# Designing a minibinder against a DUF3823 domain-containing protein

How do you hold on to a surface that mixes exposed strand backbone, greasy side chains and polar loops? A binder has to supply hydrogen-bond partners and cover the hydrophobic patches without stranding charges away from water. Here the problem is posed by a DUF3823 domain-containing protein from an unclassified Fulvivirgaceae bacterium, possibly just one domain of it. All structures and outcomes below are computed, with binding judged from modelled complexes rather than measured.

Target sequence: MRKITYIILSAVLIGLVGTGCNEIDDVDPPSSLVQGTLMYNNQAVAVEQSQIWFNLIQSGFAFESDLQMAVDQDGHYSALLFNGNYRVEIGGSAPYSFQGGATSMDLNVSDNQTFDISVVPFFFIPETSASYSISGNTLTATFTVEQPDAAKTLDEVAVFVGDTRIVDASINQDVVIESVAAGDLPGMTGISINVDISGLNKNYVFVRAGARAAGAPWNYSLTQKMNK

Starting 91-residue binder: MSSYSASVTITIDPDKKSAKIELDQTATTADGKVRSAKSLHPIELDPDLDDDEAFDLLITVARKKLSRRGLTDFTLTRNSDDEITVTATPR

The two are predicted to dock like this:
């Protein structure tokens, strides 16, 4: 039986084992913590919460693509993995590719480690270009969309504003979204969008801008909290 | 027969400034070998957020994570005042 002996692993396994909360065996654990960040141009690549992952593949397993390392909305991932050699592939329909054109990367796990992944997003919103201000019930966003993947066609841009840090197109029950089709933009530099935030009742908001290729998930700016 | 199961455990920190989402995955091959992984995601919360509001949002996140893996039929288990697990029917 594979032993998952760290308290965090044992919290999940304890629900299965029943007595694991008493003691953890004093041998070295079989699992290593791998953490990292999706990176482009020295900026974390923000994504939709819950829709972005990597497939972790080990040769000799029948379900080579079933284990997944989820990526949070800020582009971070953290996973407890058994030691070994993995092939890392982009899961599902992600709005980026590996830098350098590879379709997979090697991940060799022998201890706790940092594993940052360099990617080329379809579109990219530099944090230095993104500026937000609130006046009354209007949030104004100004940002620039770059296109690192020259093969993609911009479909639309948007600004997402909500009461919680989860601010995206798919988890949007308290998110105000103002979008503009690419054909209605005068250009991709210095885009300006006003958002009516009168329906958001807290004394702060969370905001990010987005751009997407047709048929693809959004590429986001980094989330910013703003006091009203 | 092969199978895949996953669950998401949501834990709100005692200071209410953050939560942790733990995705636990298990796959069993046709020849009976088992493989698992656990993903850990801290999420910043506003300290003024109501616990019910926080859990409702994070349960939505959890259900989407499970749905993206092809799972359905979600069951919520309240483990404590600060912890809920979302499970789904294996596939």
């Amino acid at each position: 039986m594979r032993k998952i002996t760290y308290i965090i692993l044992s919290a999940v396994l304890i629900g299965l084992v029943g007595t694991g909360c008493n003691e953890i065996d004093d041998v070295d654990p079989p699992s290593s913590l791998v953490q990292g960040t999706l990176m482009y141009n020295n900026q974390a690549v923000a994504v939709e919460q819950s829709q972005i992952w990597f497939n972790l593949i080990q040769s000799g397993f029948a379900f080579e693509s079933d284990l997944q390392m989820a990526v949070d909305q800020d582009g971070h991932y953290s996973a407890l993995l058994f030691n070994g050699n993995y092939r890392v592939e982009i899961g599902g329909s992600a709005p980026y590719s590996f830098q350098g054109g590879a379709t997979s990367m090697d991940l060799n796990v022998s201890d706790n480690q940092t594993f940052d992944i360099s990617v080329v997003p379809f579109f990219f919103i530099p944090e230095t270009s993104a500026s937000y201000s609130i006046s009354g019930n209007t949030l104004t966003a100004t940002f620039t969309v770059e296109q690192p993947d020259a093969a993609k066609t911009l479909d639309e841009v948007a600004v997402f504003v909500g009461d919680t840090r989860i601010v995206d197109a798919s988890i949007n029950q308290d998110v105000v979204i103002e979008s503009v089709a690419a054909g209605d933009l005068p250009g991709m530099t210095g885009i300006s969008i006003n958002v009516d935030i009168s329906g958001l009742n807290k004394n702060y908001v969370f905001v990010r801008a987005g751009a997407r290729a047709a048929g693809a998930p959004w590429n986001y700016s980094l989330t910013q909290k703003m006091n009203k | 027969m092969s199978s895949y199961s996953a669950s998401v455990t949501i834990t709100i920190d005692p200071d209410k400034k953050s939560a942790k989402i733990e995705l636990d995955q298990t796959a069993t091959t046709a020849d009976g070998k088992v493989r698992s992984a656990k993903s850990l995601h801290p999420i910043e919360l506003d300290p003024d957020l109501d616990d019910d509001e926080a859990f409702d949002l994070l349960i939505t996140v959890a259900r989407k994570k499970l749905s993206r893996r092809g799972l359905t039929d979600f069951t919520l288990t309240r483990n404590s005042d600060d912890e809920i697990t979302v499970t789904a029917t294996p596939r």

The binder's third strand pairs with the target's backbone at Ser78 and Leu80, while its first helix lies against the target's Gln49, Ser50, Ile166 and Ile171. Each candidate is built on and compared with the best design so far, called the reference.

## Candidate 1: S2Y

S2Y is predicted to be harmless. The binder's Ser2, in a loop, has no steady target contact. Tyrosine reaches the target's Phe63 and Asp66, hydrogen bonding to the latter, and the pose shifts. These new contacts bring no clear advantage, so serine stays.

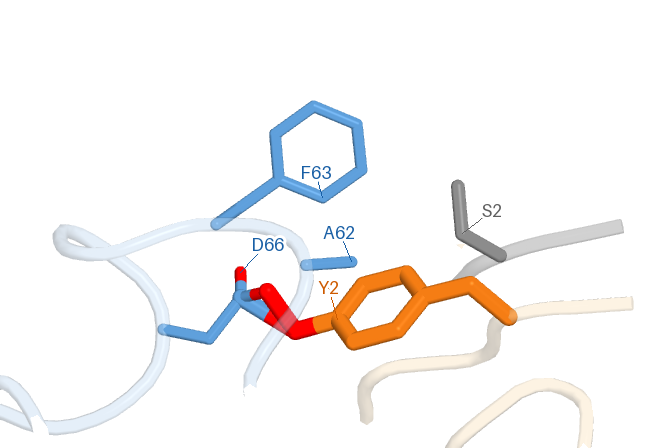
S2Y near the target's Phe63 and Asp66, with the old side chain in gray, the new one in orange and target residues in blue. Each close-up shows one of several predicted models, with close polar atoms joined by dashes; a bond that most other predictions lack is treated as absent in the text.

## Candidate 2: E22L/A37F

E22L/A37F is predicted to bind far worse. In the reference, Glu22 on the binder's second strand makes no lasting contact, and Ala37 on the third rests against the target's Leu67. The candidate yields no reliable pose. Phenylalanine may be too bulky for alanine's spot, but the two changes cannot be separated, and both are dropped.

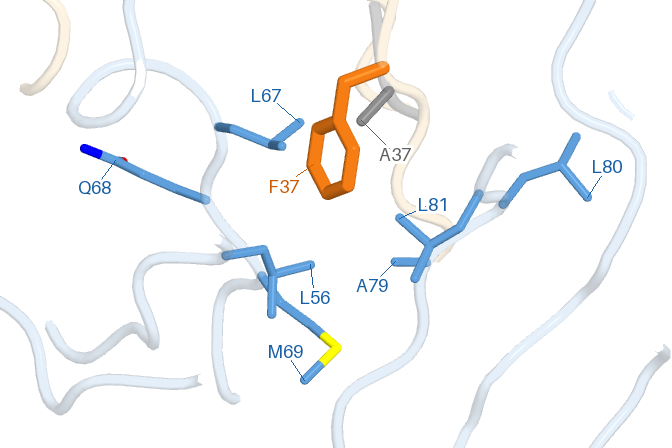
A37F with the target's Leu67, Met69 and Leu81.

## Candidate 3: K65E

K65E gives a large predicted gain. Lys65, in the binder's helix, only leans on the target's Ser50, whereas glutamate also hydrogen bonds to it. The pose shifts: the binder's Lys64 gains a salt bridge to the target's Glu48 and a hydrogen bond to Ser170, and the binder's Thr29 meets the target's Phe61.

A carboxylate is a good acceptor for a serine hydroxyl, though the benefit may come as much from the repositioning. This becomes the reference.

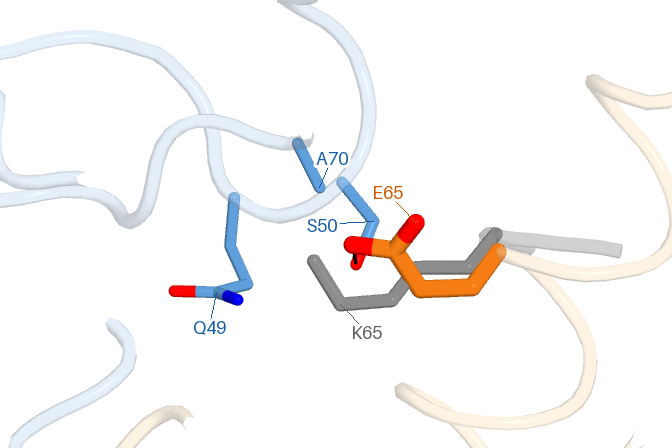
K65E beside the target's Gln49, Ser50 and Ala70.

## Candidate 4: H41Q/K64R

With H41Q/K64R, predicted binding is about the same. On the third strand, position 41 trades packing against the target's Ala70, Val71 and Asp72 for a hydrogen bond to Gln49. In the helix, Arg64 keeps lysine's salt bridge to the target's Glu48 and adds Asp168, but gives up contacts with Gln49, Ser50, Gln51 and Ser170. Gains and losses seem to cancel in a shifted pose, and neither change is kept.

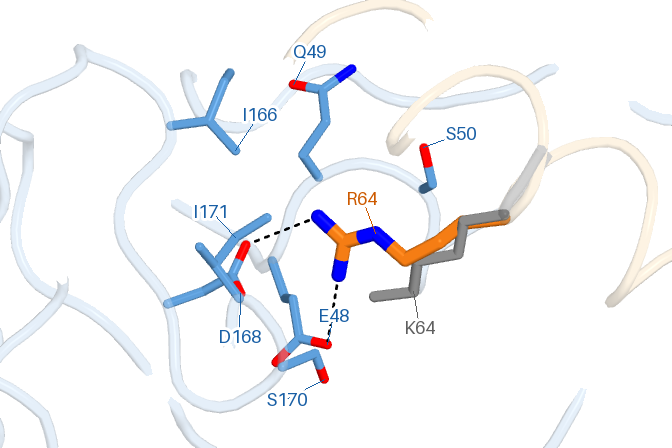
K64R among the target's Glu48, Asp168 and Ile171.

## Candidate 5: R69V

R69V is predicted to bind better. Both side chains pack from the helix against the target's Gln68, so valine may simply do the job without a long, charged chain to immobilize. Elsewhere, the binder's Ser39 gains a hydrogen bond to the target's Ala70 backbone, and its Lys33 and Leu40 reach the target's Phe61 and Ser78, respectively. Valine is carried forward.

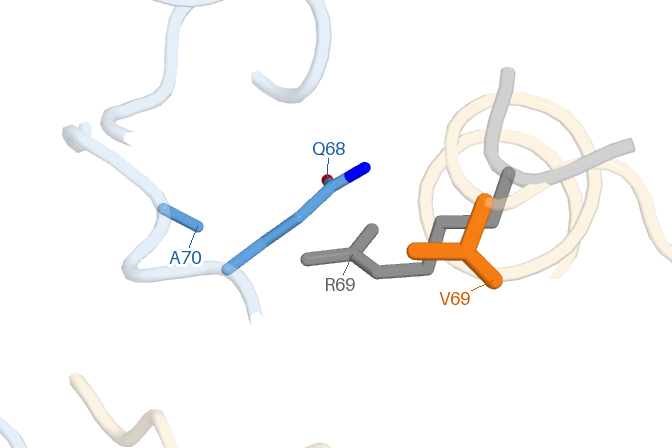
R69V next to the target's Gln68 and Ala70.

## Candidate 6: K33I/R68V

K33I/R68V comes out as a predicted loss. Isoleucine at strand position 33 touches the target's Phe61 just as lysine does. In the helix, Arg68 hydrogen bonds to the target's Ser50 backbone and Gln68 and packs on Gln51 and Trp53, while valine retains only Trp53. The missing polar contacts are the likelier cause, though neither change is tested alone. The reference stands.

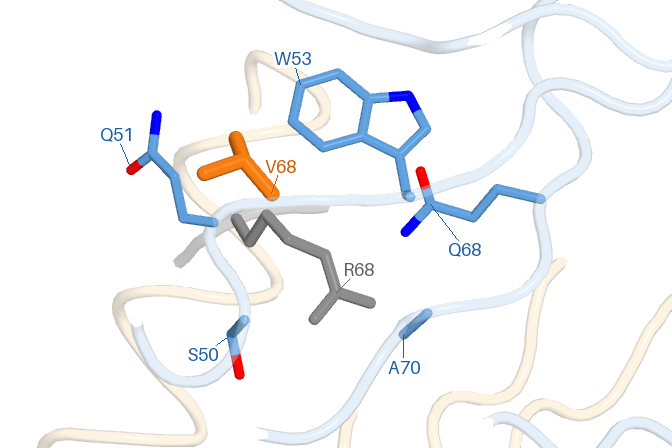
R68V with the target's Ser50, Trp53 and Gln68.

## Candidate 7: R35Q

R35Q makes no real predicted difference. Like arginine, glutamine on the third strand lies against the target's Phe61 and Leu67, and it adds a hydrogen bond to the target's Ser65. Meanwhile, the binder's Lys64 loses several contacts. A positive charge appears unnecessary at position 35, but the change is not adopted.

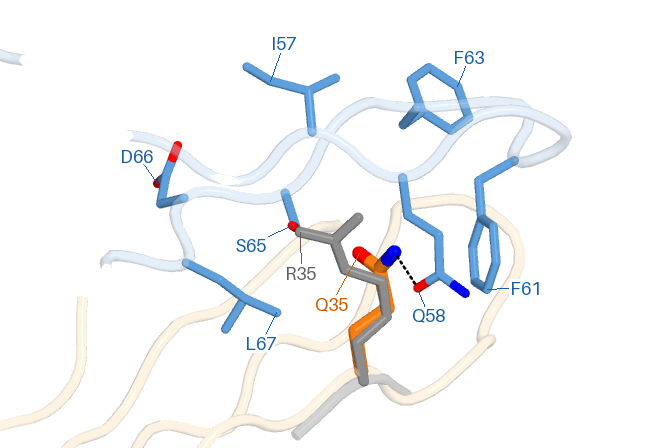
R35Q near the target's Phe61, Ser65 and Leu67.

## Candidate 8: S36R

S36R is predicted to be helpful. The binder's Ser36, on the third strand, only grazes the target's Pro30, Leu67 and Phe82, while arginine settles against Pro30 and Phe82. Its long chain and flat guanidinium group suit ring surfaces, so better coverage probably explains the gain. It joins the reference.

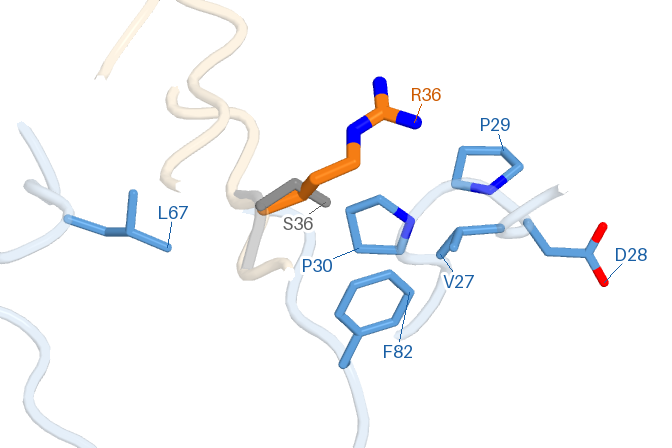
S36R beside the target's Pro30 and Phe82.

## Candidate 9: P47E

P47E leaves predicted binding essentially unchanged. The binder's loop proline has no stable target contact, and glutamate merely brushes the target's Tyr204. This position seems too peripheral to contribute much, and proline remains.

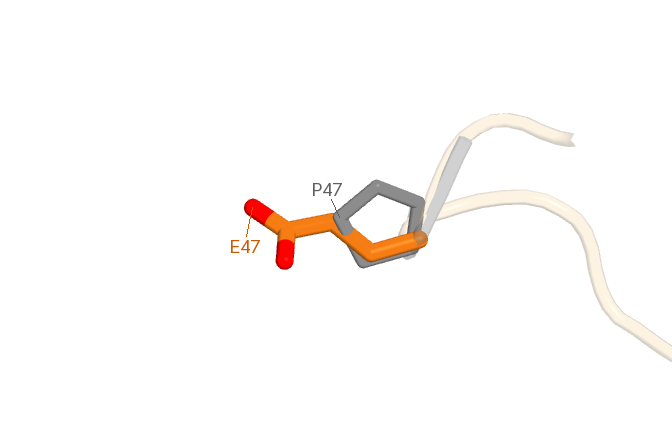
P47E, with no target residue close enough to be drawn.

## Candidate 10: R36F/S39W

R36F/S39W is predicted to be harmful. Phe36 covers the same target residues as arginine, Pro30 and Phe82. Further along the strand, Trp39 replaces serine's hydrogen bond to the target's Ala70 backbone with one to the Gln68 backbone, and packs against Leu56, Met69, Ala79 and Leu81.

However, the pose shifts, and the binder's Ala37, Leu40 and His41 each lose a contact. The bulky indole may displace the strand, although R36F could share the blame. Both are discarded.

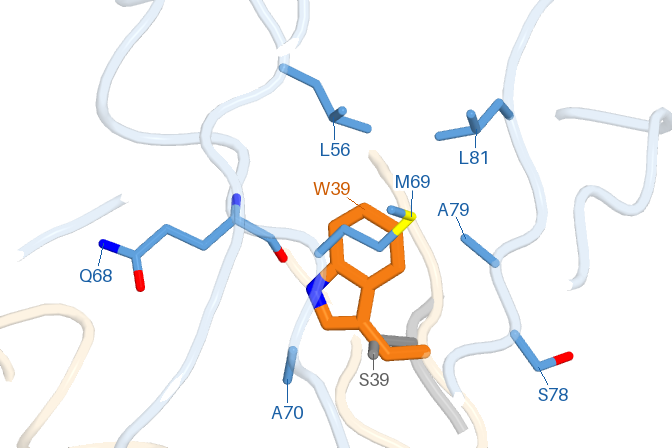
S39W near the target's Gln68, Met69, Ala70 and Leu81, with the old binder laid onto the new pose.

## Candidate 11: F55V

For F55V, the prediction is neutral. Neither side chain at this helix position steadily touches the target. The pose moves and the binder's Arg68 reaches the target's Ala70, with no evident benefit. Phenylalanine is retained.

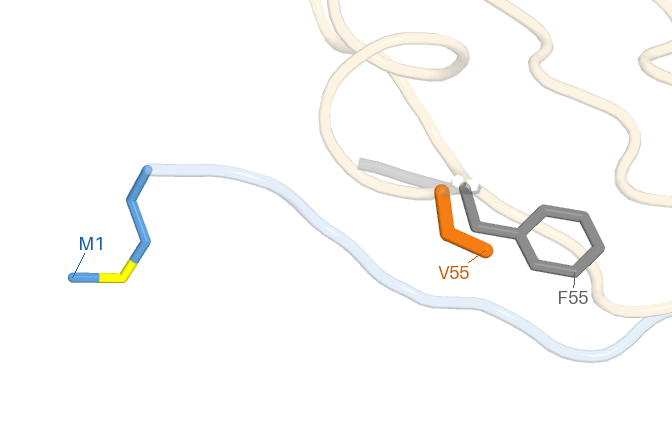
F55V with the target's Met1.

## Candidate 12: K38I/R68N

K38I/R68N is a predicted gain. Ile38 preserves lysine's backbone pairing and packing with the target's Leu80 and adds Pro30. A branched hydrophobic residue suits both a strand and these nonpolar neighbours.

In the helix, Asn68 loses the target's Gln51 but keeps the Trp53 contact and the hydrogen bond to the Ser50 backbone, and it bonds to the target's Gln68 through its own backbone. It thus retains polar links that valine lacks in candidate 6. Either change could drive the gain, and both enter the reference.

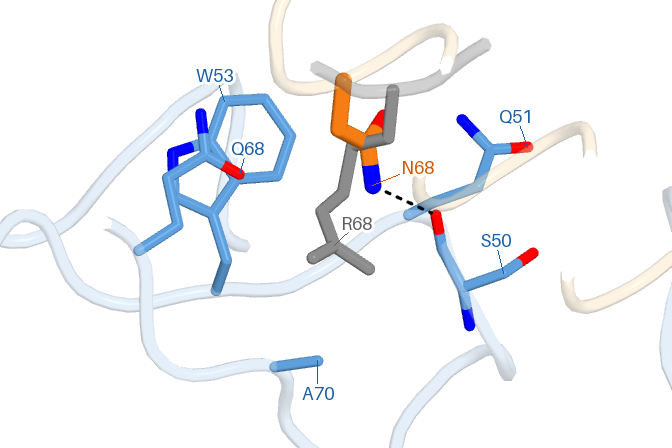
R68N among the target's Ser50, Trp53 and Gln68.

## Candidate 13: R35Y

R35Y is predicted to bind about as well as the reference. Arginine now spans the target's Gln58, Phe61 and Leu67, whereas tyrosine touches only Gln58, and contacts elsewhere reshuffle. As with glutamine, strand position 35 appears tolerant. Arginine stays.

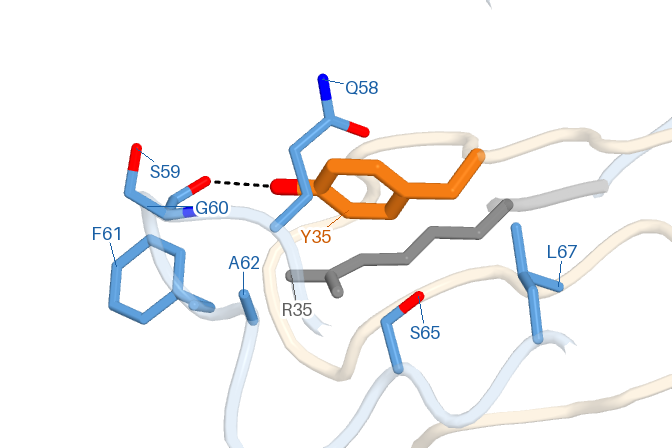
R35Y near the target's Gln58, Phe61 and Leu67.

## Candidate 14: K20L

K20L has no appreciable predicted effect. Neither lysine nor leucine on the second strand makes a persistent target contact, so the added hydrophobicity presumably has nothing to work on. It is left out.

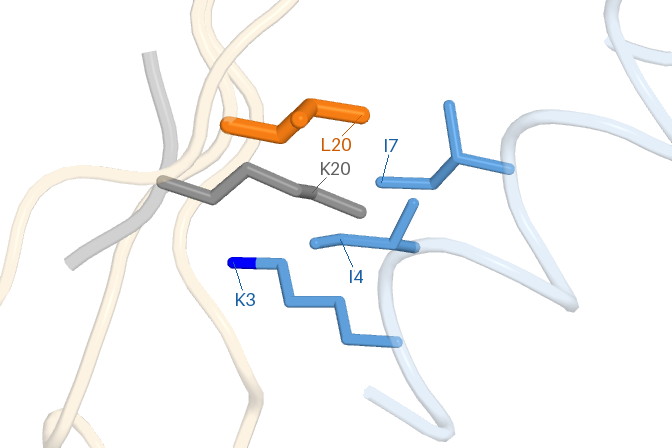
K20L with the target's Lys3, Ile4 and Ile7.

## Candidate 15: P47E

P47E, now on the newer reference, is again predicted to be harmless. Glutamate skims the target's Tyr204, where proline has no steady contact. The pose shifts, and the binder's Asp46 exchanges a salt bridge with the target's Lys225 for packing on Phe206. The reference is unchanged.

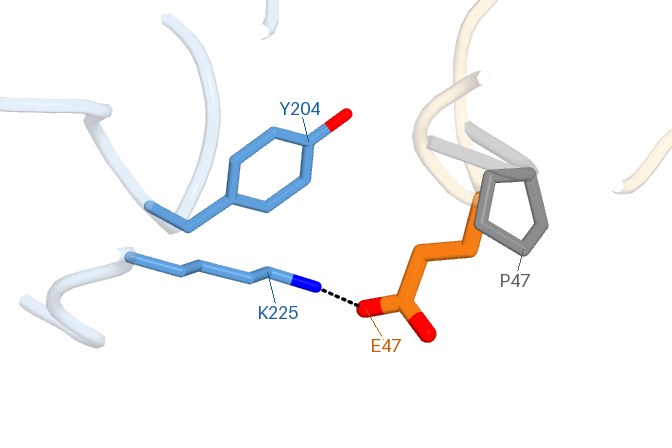
P47E near the target's Tyr204 and Lys225.

## What this target wants from a binder

The best design is candidate 12, carrying S36R/K38I/K65E/R68N/R69V. It is predicted to bind far better than the start, with a confidently modelled interface.

Final sequence: MSSYSASVTITIDPDKKSAKIELDQTATTADGKVRRAISLHPIELDPDLDDDEAFDLLITVARKELSNVGLTDFTLTRNSDDEITVTATPR

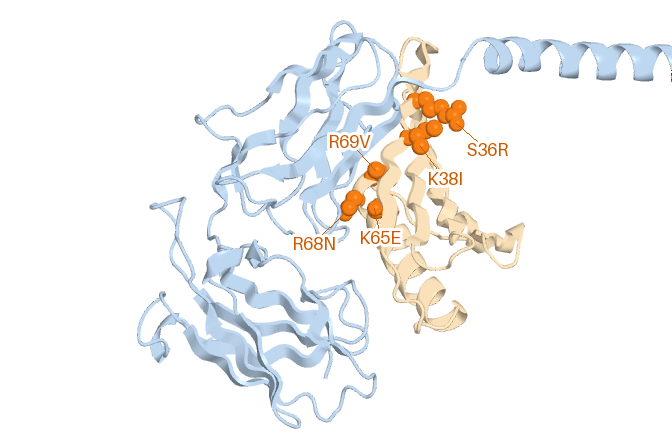
The final complex, with the target in pale blue, the binder in pale orange and side chains that differ from the start as orange spheres.

The predictions favor a binder strand whose positions 38 and 40 pair with the target's Leu80 and Ser78 backbone. Along it, they favor a long side chain at 36 over the target's Pro30 and Phe82. Isoleucine fits at 38, and small residues look safest at 37 and 39, though that evidence comes from paired changes.

On the helix, they favor glutamate at 65 beside the target's Ser50, a polar residue at 68 that can bond to the Ser50 backbone, and compact valine at 69 against the target's Gln68. The binder's Leu57 and Thr60 cover the target's Ile166 and Ile171. Its Glu44, Asp46 and Glu53 form modelled salt bridges with the target's Arg165, Lys225 and Lys202, although no candidate varies them.

The predictions argue against large aromatics at binder positions 37 and 39 and against losing polarity at 68, again from paired changes. The substitutions tried at 2, 20, 35, 47 and 55 offer no clear predicted benefit, even when they add a contact.